Researcher: The target is a bacterial isocitrate lyase/PEP mutase family protein.

Target sequence: MKKTTFFKKLILDEEILILPGAFDALSAKIIEQVGFKAVTLGGYPASASLLGKPDVSLLTLTEMVNHTKNIVEAVDIPVFADGDTGHGNVTNVIRTVREFEKIGVAGLFIEDQLFPKRCGHMEGKKVIPTEEMIPKIKAAVDTRIDQDLVIMARTDALAVYGISIDYSPCWDESLCDIRYY

Starting minibinder: GRRLALAVVFDDDDDDDDDDKIDSVSVEVSDDNKAKVILEIDGMIVIVEANFPKNATDKEIKKVLEYAVAYAKAVAKFGLRHVEMTAIKADR

The predicted pose of the binder on its target:
């Protein structure tokens, strides 16, 4: 079974899916050895691990992809990657999805925070308008080669506006379109 | 908000291996569906920041926290001090 298909099934299961956050290949192998079914990588652990800096848009797409590749290669369990804001506009989102898909992630998330990001613990976080986010989500979904590649759209609107924003349904009704608030 | 005490759920085993010397486990659960699991083991402090979905039941939260303790114990042996965990529950 493809890792994408397996990860999609794990997410759609009624049972809660636990996703430990790796920050390098060693931590990912530990996660696998403990018996977790999947692993995630966030921008904050990646930025802290690679730069010793907060996640405020300092890592490039290439740096994130290369770091994530080391994790994908270290484990057999699905890897759920951090696509950040898509590293720019719709054109950048297309490249972001293709680069992450190429290295074998099972899915990635894209968030609506205004680029350049502020740390989630810092004041001044901003989100882009829904009218700008929807085309980015659509581009992410449409550019997939593997239709089981999970795209997750995350919103920081609750943290910024105190409201929930629902970006679903974005695309094909047969695909996973999962959001958190 | 209430803090959840999970010390009973994460009791030490009955062995005397020095790798199992958990000095303390504390859990700080916040109202924003986050928890901080703080493990003191073998003179080290290991922190796991856990995020759980808004619709998680108390049973599911306990499961996430049990896995957070297990993960903290595993990473302590490699000198890691601060790791994260999240959980996903489909809304269908």
């Amino acid at each position: 079974m493809k890792k994408t298909t397996f990860f999609k099934k794990l997410i759609l299961d009624e049972e809660i899916l636990i996703l430990p956050g790796a920050f390098d290949a060693l931590s990912a192998k530990i996660i696998e050895q403990v018996g977790f079914k999947a692993v995630t990588l966030g921008g904050y652990p990646a930025s802290a691990s690679l730069l010793g800096k907060p996640d405020v848009s300092l890592l490039t797409l290439t740096e994130m992809v290369n770091h994530t590749k080391n994790i994908v290669e270290a484990v057999d369990i699905p890897v759920f990657a951090d696509g950040d804001t898509g590293h720019g506009n719709v054109t950048n989102v297309i490249r972001t999805v293709r680069e992450f898909e190429k290295i074998g992630v099972a899915g990635l998330f894209i968030e609506d925070q205004l680029f350049p990001k502020r740390c989630g613990h810092m004041e001044g976080k901003k989100v882009i308008p829904t009218e700008e986010m929807i085309p980015k989500i659509k581009a992410a979904v449409d550019t997939r080669i593997d239709q089981d590649l999970v795209i997750m759209a995350r919103t920081d609107a609750l943290a910024v506006y105190g409201i929930s924003i629902d970006y679903s349904p974005c695309w094909d009704e047969s695909l996973c379109d999962i959001r958190y608030y | 908000g209430r803090r959840l005490a999970l010390a009973v759920v994460f009791d030490d085993d009955d062995d005397d291996d020095d790798d199992d010397k958990i000095d303390s486990v504390s859990v700080e659960v916040s109202d924003d569906n986050k928890a901080k699991v703080i493990l003191e083991i073998d003179g080290m402090i290991v922190i796991v920041e856990a995020n759980f979905p808004k619709n998680a039941t108390d049973k599911e939260i306990k499961k996430v926290l049990e896995y957070a303790v297990a993960y903290a114990k595993a990473v302590a042996k490699f000198g890691l001090r601060h790791v994260e965990m999240t959980a996903i529950k489909a809304d269908r």

Modeller: All structures and binding effects here are computed, not measured.

Researcher: What happens on changing the binder's isoleucine 88 to leucine, in strand 4?

Modeller: The change is predicted to be neutral, so the working design stays. Leucine keeps the backbone hydrogen bond to target Leu17 and the packing against Leu19 and Met152, but loses Ile11 and Phe80. A similar aliphatic side chain apparently suffices.

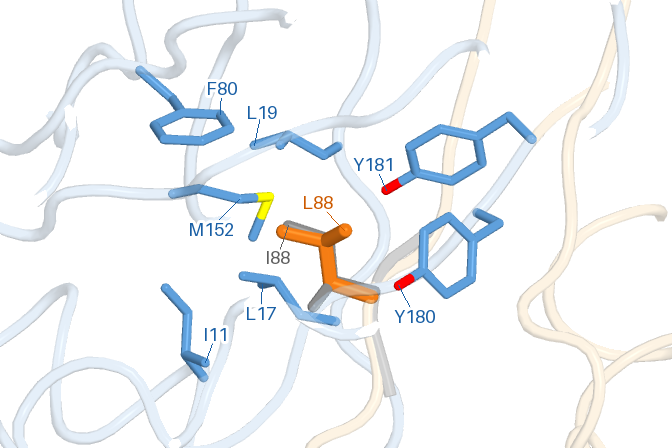
Isoleucine 88 to leucine near target Leu19 and Met152, with the old side chain gray, the new orange and target residues blue. Here and below, any dashes link polar atoms that lie close in one sampled model; a bond that most other predictions lack is treated as absent in the text.

Researcher: What about threonine 86 to phenylalanine with isoleucine 88 to tyrosine, on that same strand?

Modeller: Predicted affinity holds level, and neither is kept. Phe86 adds contacts with target Gly21 and Thr40, while Tyr88 gives up Leu19 and Phe80. Gains and losses may cancel.

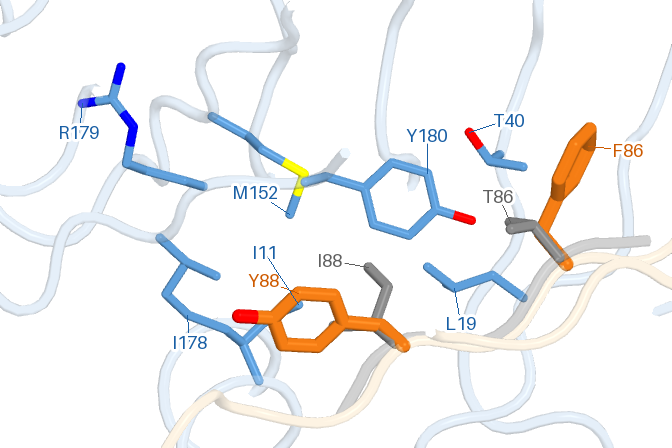
Threonine 86 to phenylalanine and isoleucine 88 to tyrosine, near target Leu19, Thr40 and Met152.

Researcher: And alanine 74 to aspartate in helix 3, with glutamate 84 to leucine in strand 4?

Modeller: The calculation strongly disfavors this candidate, which is dropped. Ala74 grazes target Ile30 and Val34, while Glu84 pairs with the Gly21 backbone and touches Pro45. The candidate cannot be placed reliably. A carboxylate beside hydrophobic residues could be costly, but either change may be responsible.

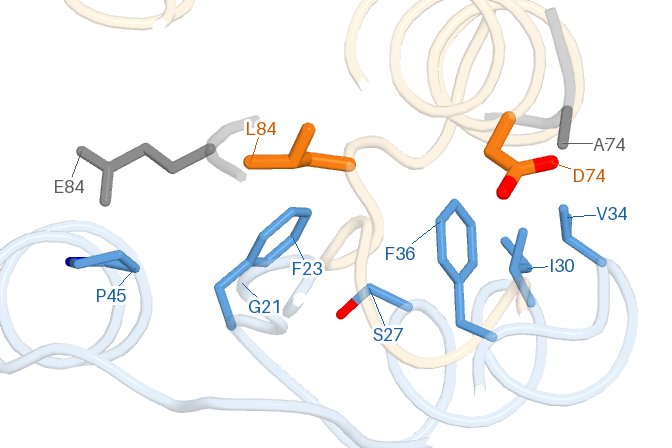
Alanine 74 to aspartate and glutamate 84 to leucine, overlaid on the earlier pose near target Ile30, Val34 and Pro45.

Researcher: How about alanine 87 to arginine plus isoleucine 88 to lysine?

Modeller: Predicted affinity falls sharply, so both are discarded. Ala87 rests on target Ile16, and Ile88 sits among hydrophobic side chains. No convincing complex emerges, plausibly because these surfaces cannot compensate charged groups for shedding water.

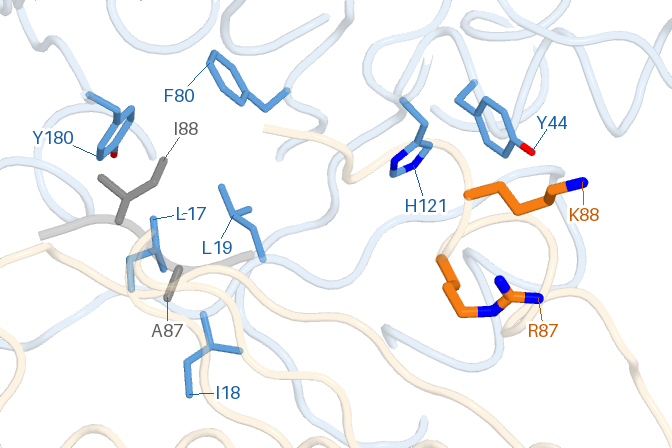
Alanine 87 to arginine and isoleucine 88 to lysine, overlaid on the earlier pose near target Leu17, Leu19 and Phe80.

Researcher: What does tyrosine 67 to phenylalanine do in helix 3?

Modeller: It is computed to be neutral and is not adopted. Either ring lies against target Ile18 and Phe36, suggesting the hydroxyl matters little.

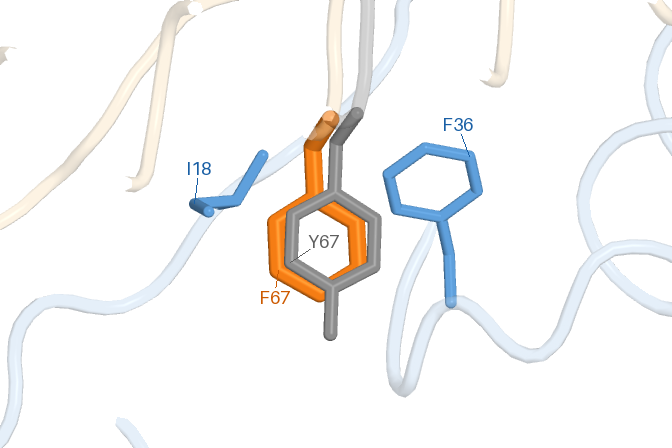
Tyrosine 67 to phenylalanine beside target Ile18 and Phe36.

Researcher: Suppose tyrosine 67 to phenylalanine comes with proline 53 to glycine, in a loop?

Modeller: That pair is expected to reduce affinity and is set aside. Pro53 originally contacts target Ile16, and the new binding arrangement is uncertain. Since Phe67 alone is tolerated, glycine is the likelier cause, perhaps by removing packing and loosening the loop.

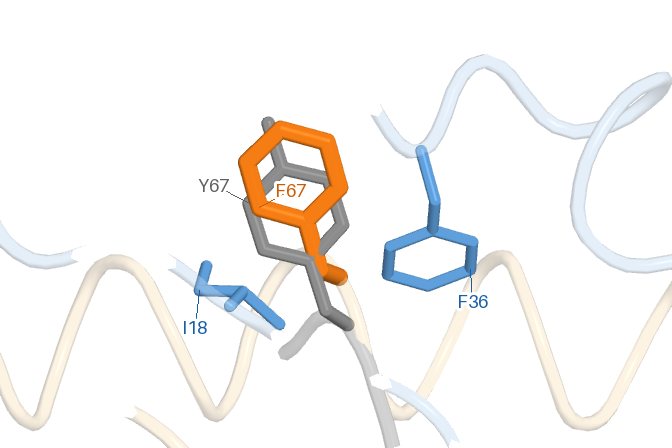
Tyrosine 67 to phenylalanine in this candidate, with target Ile18 and Phe36.

Researcher: And glutamate 84 to lysine?

Modeller: Predicted affinity is essentially unchanged, and glutamate stays. Lysine loses contact with target Pro45 but preserves the backbone hydrogen bond to Gly21, which seems to matter more than charge here.

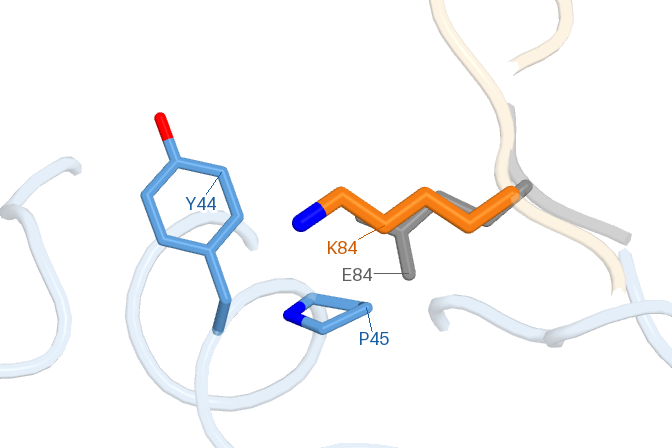
Glutamate 84 to lysine near target Tyr44 and Pro45.

Researcher: Next door, what about methionine 85 to arginine?

Modeller: It is predicted to be highly deleterious and is rejected. Met85 nestles against target Ile18, Pro20 and Phe36, whereas arginine yields no dependable placement. Neighboring strand side chains point opposite ways, and this one faces a nonpolar patch that probably cannot accommodate charge.

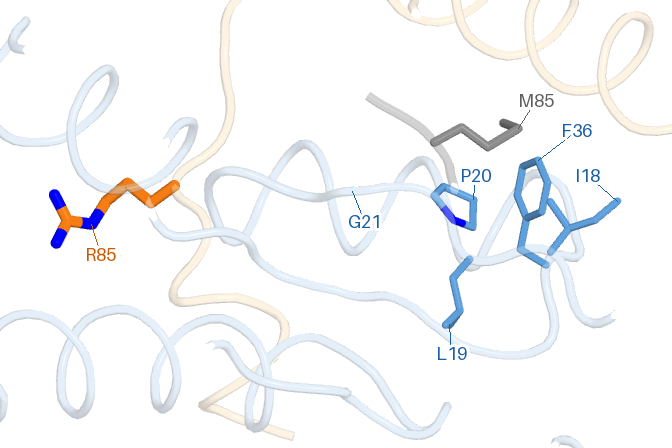
Methionine 85 to arginine, overlaid on the earlier pose near target Ile18, Pro20 and Phe36.

Researcher: What comes of arginine 92 to tryptophan, at the binder's tail?

Modeller: The calculation is indifferent, so arginine remains. Contact with target Leu12 is traded for Trp171, apparently an even exchange.

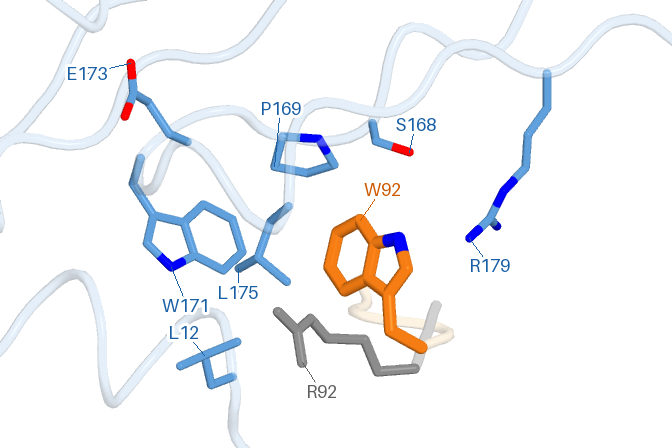
Arginine 92 to tryptophan near target Leu12 and Trp171.

Researcher: And leucine 80 to methionine, in the loop before strand 4, with methionine 85 to glutamate?

Modeller: Together they are computed to be very unfavorable, and neither is retained. Leu80 normally meets target Phe23, but this candidate's contacts cannot be trusted. Charge at 85 is again a plausible cause, although Met80 may contribute.

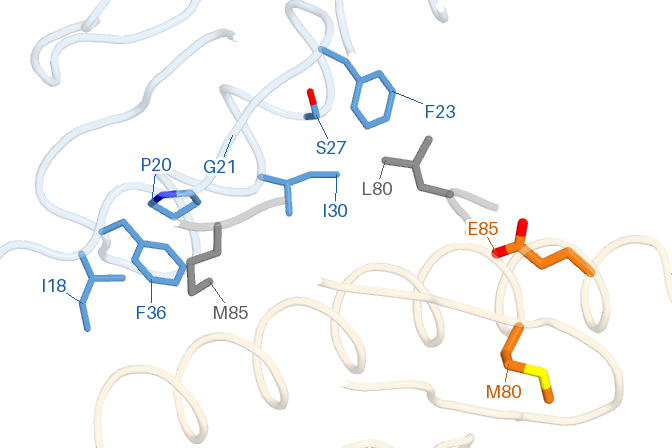
Leucine 80 to methionine and methionine 85 to glutamate, overlaid on the earlier pose near target Pro20, Phe23 and Phe36.

Researcher: How does alanine 74 to tyrosine fare?

Modeller: Predicted affinity rises, making this the working design. Tyrosine packs against target Ile30 and Val34, which alanine scarcely reaches. The binder shifts, bringing its Lys89 against target Ile16 and breaking its Tyr71 hydrogen bond to target Gly21. Covering the hydrophobic helix surface seems to outweigh that loss.

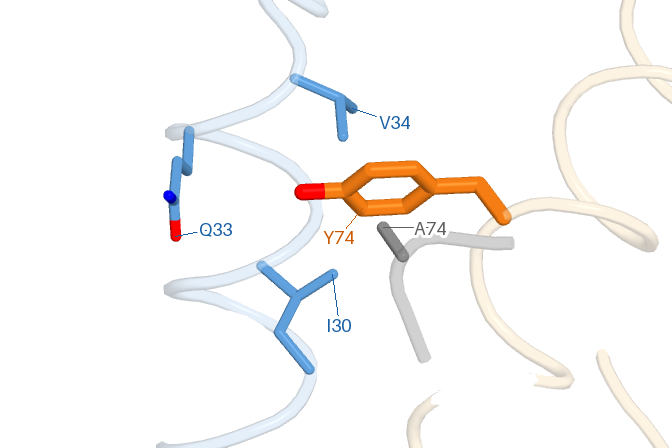
Alanine 74 to tyrosine beside target Ile30, Gln33 and Val34.

Researcher: What about asparagine 51 to glutamate in strand 3, with threonine 86 to isoleucine?

Modeller: The pair is predicted to be beneficial and joins the working design. Asn51 has no steady partner, whereas Glu51 forms a salt bridge with target Arg154. Ile86 keeps threonine's backbone bond and packing with target Leu19, and also reaches Thr40 and Phe80. Charge pairing, added nonpolar contact or both could explain the gain.

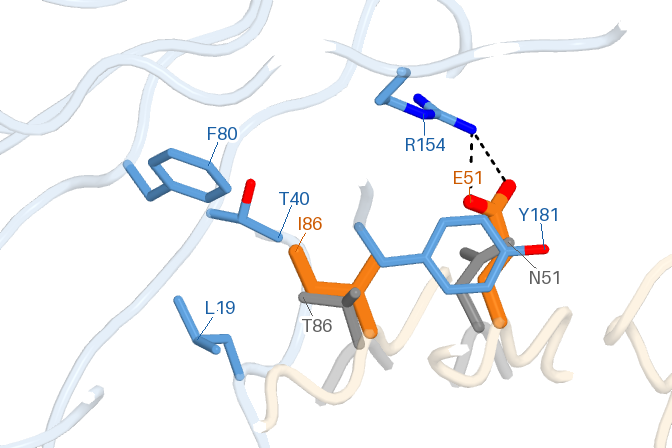
Asparagine 51 to glutamate and threonine 86 to isoleucine, near target Thr40, Phe80 and Arg154.

Researcher: And isoleucine 88 to phenylalanine?

Modeller: The calculation disfavors it, so isoleucine stays. The ring keeps the old contacts and adds target Phe7 and Leu17, but the binder moves and its Lys63 loses a salt bridge to target Glu15. Other contacts form, so the cause is unclear, though the bulk may disturb the overall fit.

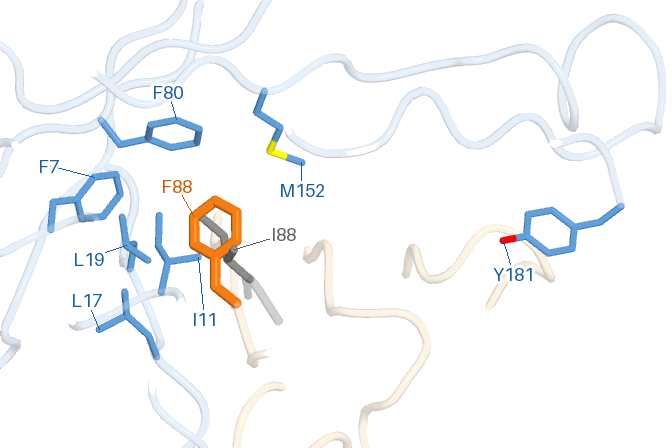
Isoleucine 88 to phenylalanine among target Phe7, Ile11, Leu17 and Phe80.

Researcher: What of aspartate 14 to valine, in a loop, with tyrosine 67 to glutamate?

Modeller: Predicted affinity hardly moves, and neither is carried forward. Position 14 has no stable target contact either way. Glu67 retains target Ile18 but loses Phe36, and the contacts do not explain why that is tolerated.

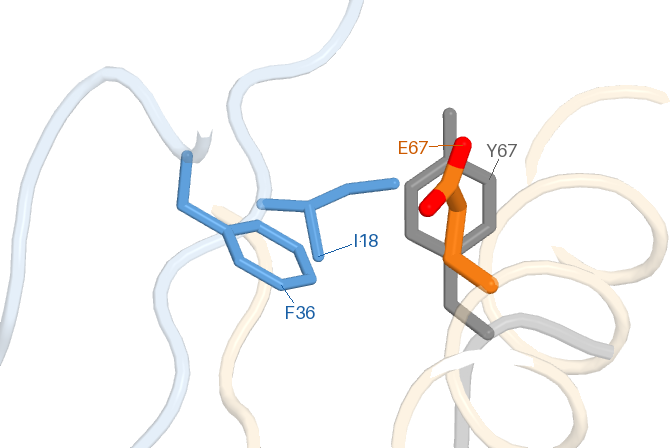
Tyrosine 67 to glutamate beside target Ile18 and Phe36.

Researcher: And aspartate 32 to asparagine, in another loop?

Modeller: This is predicted to be neutral, leaving the working design as it is. Aspartate brushes target Leu158 and Ala159, and asparagine only Leu158. Such marginal contact probably makes the charge unimportant.

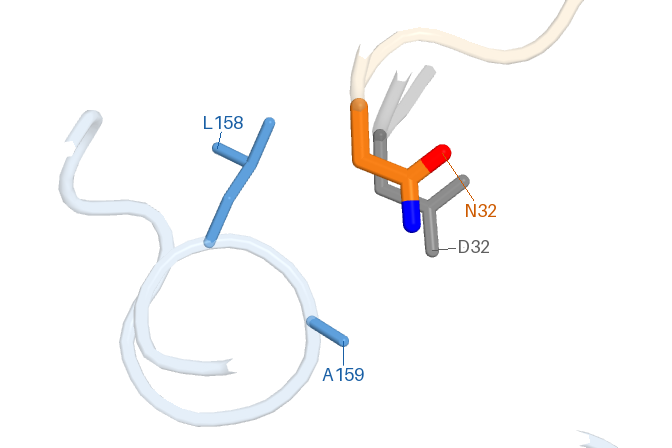
Aspartate 32 to asparagine near target Leu158 and Ala159.

Researcher: How about tyrosine 71 to leucine in helix 3, with leucine 80 to tyrosine?

Modeller: They are expected to enhance affinity, and both are kept. Leu71 holds on to target Pro20 and Phe36 while giving up Ile31. Leu80 by now only skims target Ser27, but Tyr80 lies against Phe23 and Ser27 and hydrogen-bonds to Asp24 and the Ser27 backbone. Binder His82 also gains target Phe23. A ring bearing a hydroxyl seems suited to this mixed surface, though neither change is isolated.

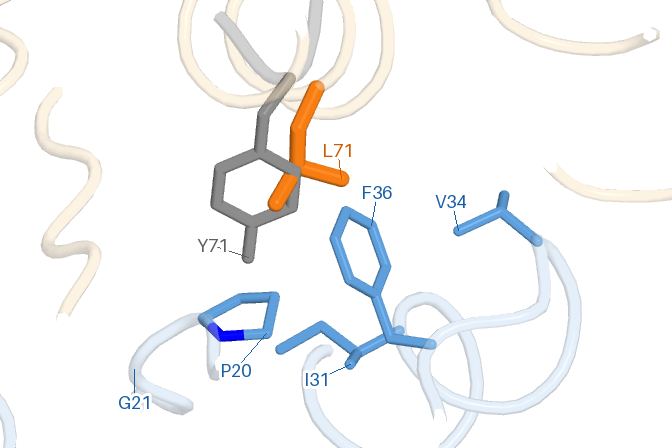
Tyrosine 71 to leucine near target Pro20, Ile31 and Phe36.

Researcher: What does valine 75 to methionine do, in the same helix?

Modeller: It is computed to be favorable and enters the working design. Valine lightly touches target Ile30, and the longer methionine also grazes Ser27. These faint contacts do not clearly explain the gain.

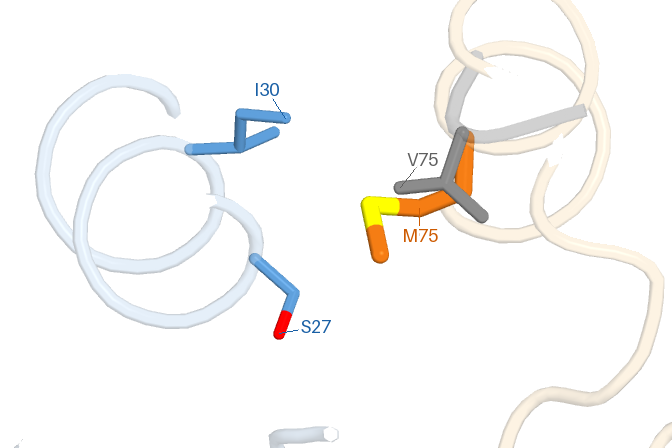
Valine 75 to methionine near target Ser27 and Ile30.

Researcher: And isoleucine 88 to leucine in this background?

Modeller: Predicted affinity stays about the same, so isoleucine is retained. Leucine keeps the backbone bond to target Leu17 and packing with Ile11, Leu19 and Phe80, losing Met152. The two isomers again appear interchangeable.

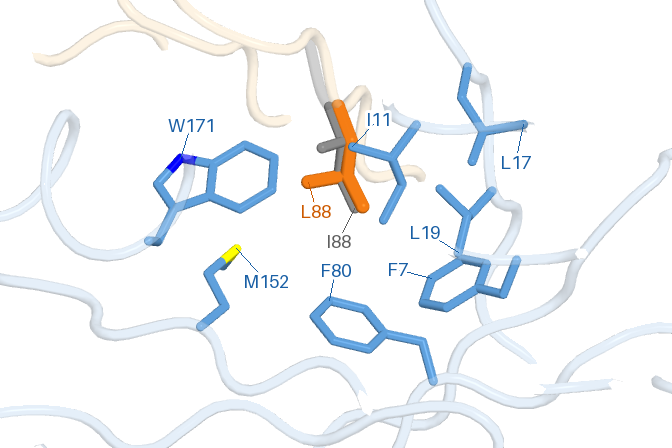
Isoleucine 88 to leucine among target Ile11, Leu19, Phe80 and Met152.

Researcher: Which design is best overall?

Modeller: The one carrying Glu51, Leu71, Tyr74, Met75, Tyr80 and Ile86. Its predicted affinity is far above the starting design's, and its interface is modelled with confidence.

Final sequence: GRRLALAVVFDDDDDDDDDDKIDSVSVEVSDDNKAKVILEIDGMIVIVEAEFPKNATDKEIKKVLEYAVALAKYMAKFGYRHVEMIAIKADR

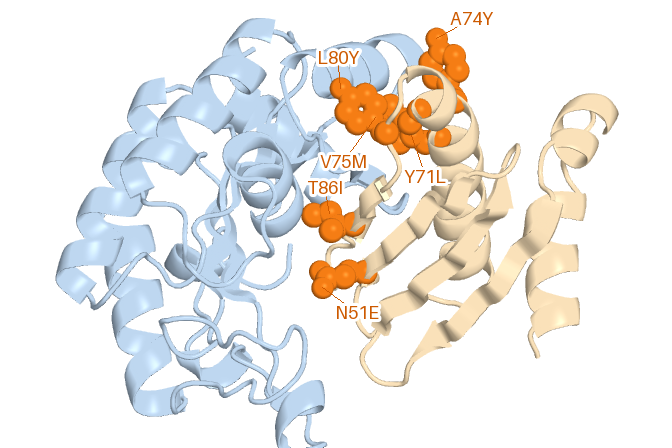
The whole final complex, with the target pale blue, the binder pale orange and side chains that differ from the start as orange spheres.

Researcher: What does this target want from a binder?

Modeller: The predictions favor a strand whose backbone at 84, 86 and 88 pairs with target Gly21, Leu19 and Leu17. Its packing side chains are best kept hydrophobic, with methionine at 85, isoleucine at 86 and isoleucine or leucine at 88.

Alongside, they favor a helix covering target Ile18, Pro20, Phe36, Ile30 and Val34, with tyrosine at 74 and methionine at 75. Polar partners appear useful around this core, with Glu51 facing target Arg154 and Tyr80 facing target Asp24, although Glu51 is supported only together with Ile86, and Tyr80 with Leu71.

Binder positions 32, 67, 84 and 92 tolerate some variation. The predictions argue against charge at 85 and phenylalanine at 88. Less certainly, since the evidence comes from paired changes, they also disfavor aspartate at 74, positive charges at 87 and 88, and glycine at 53.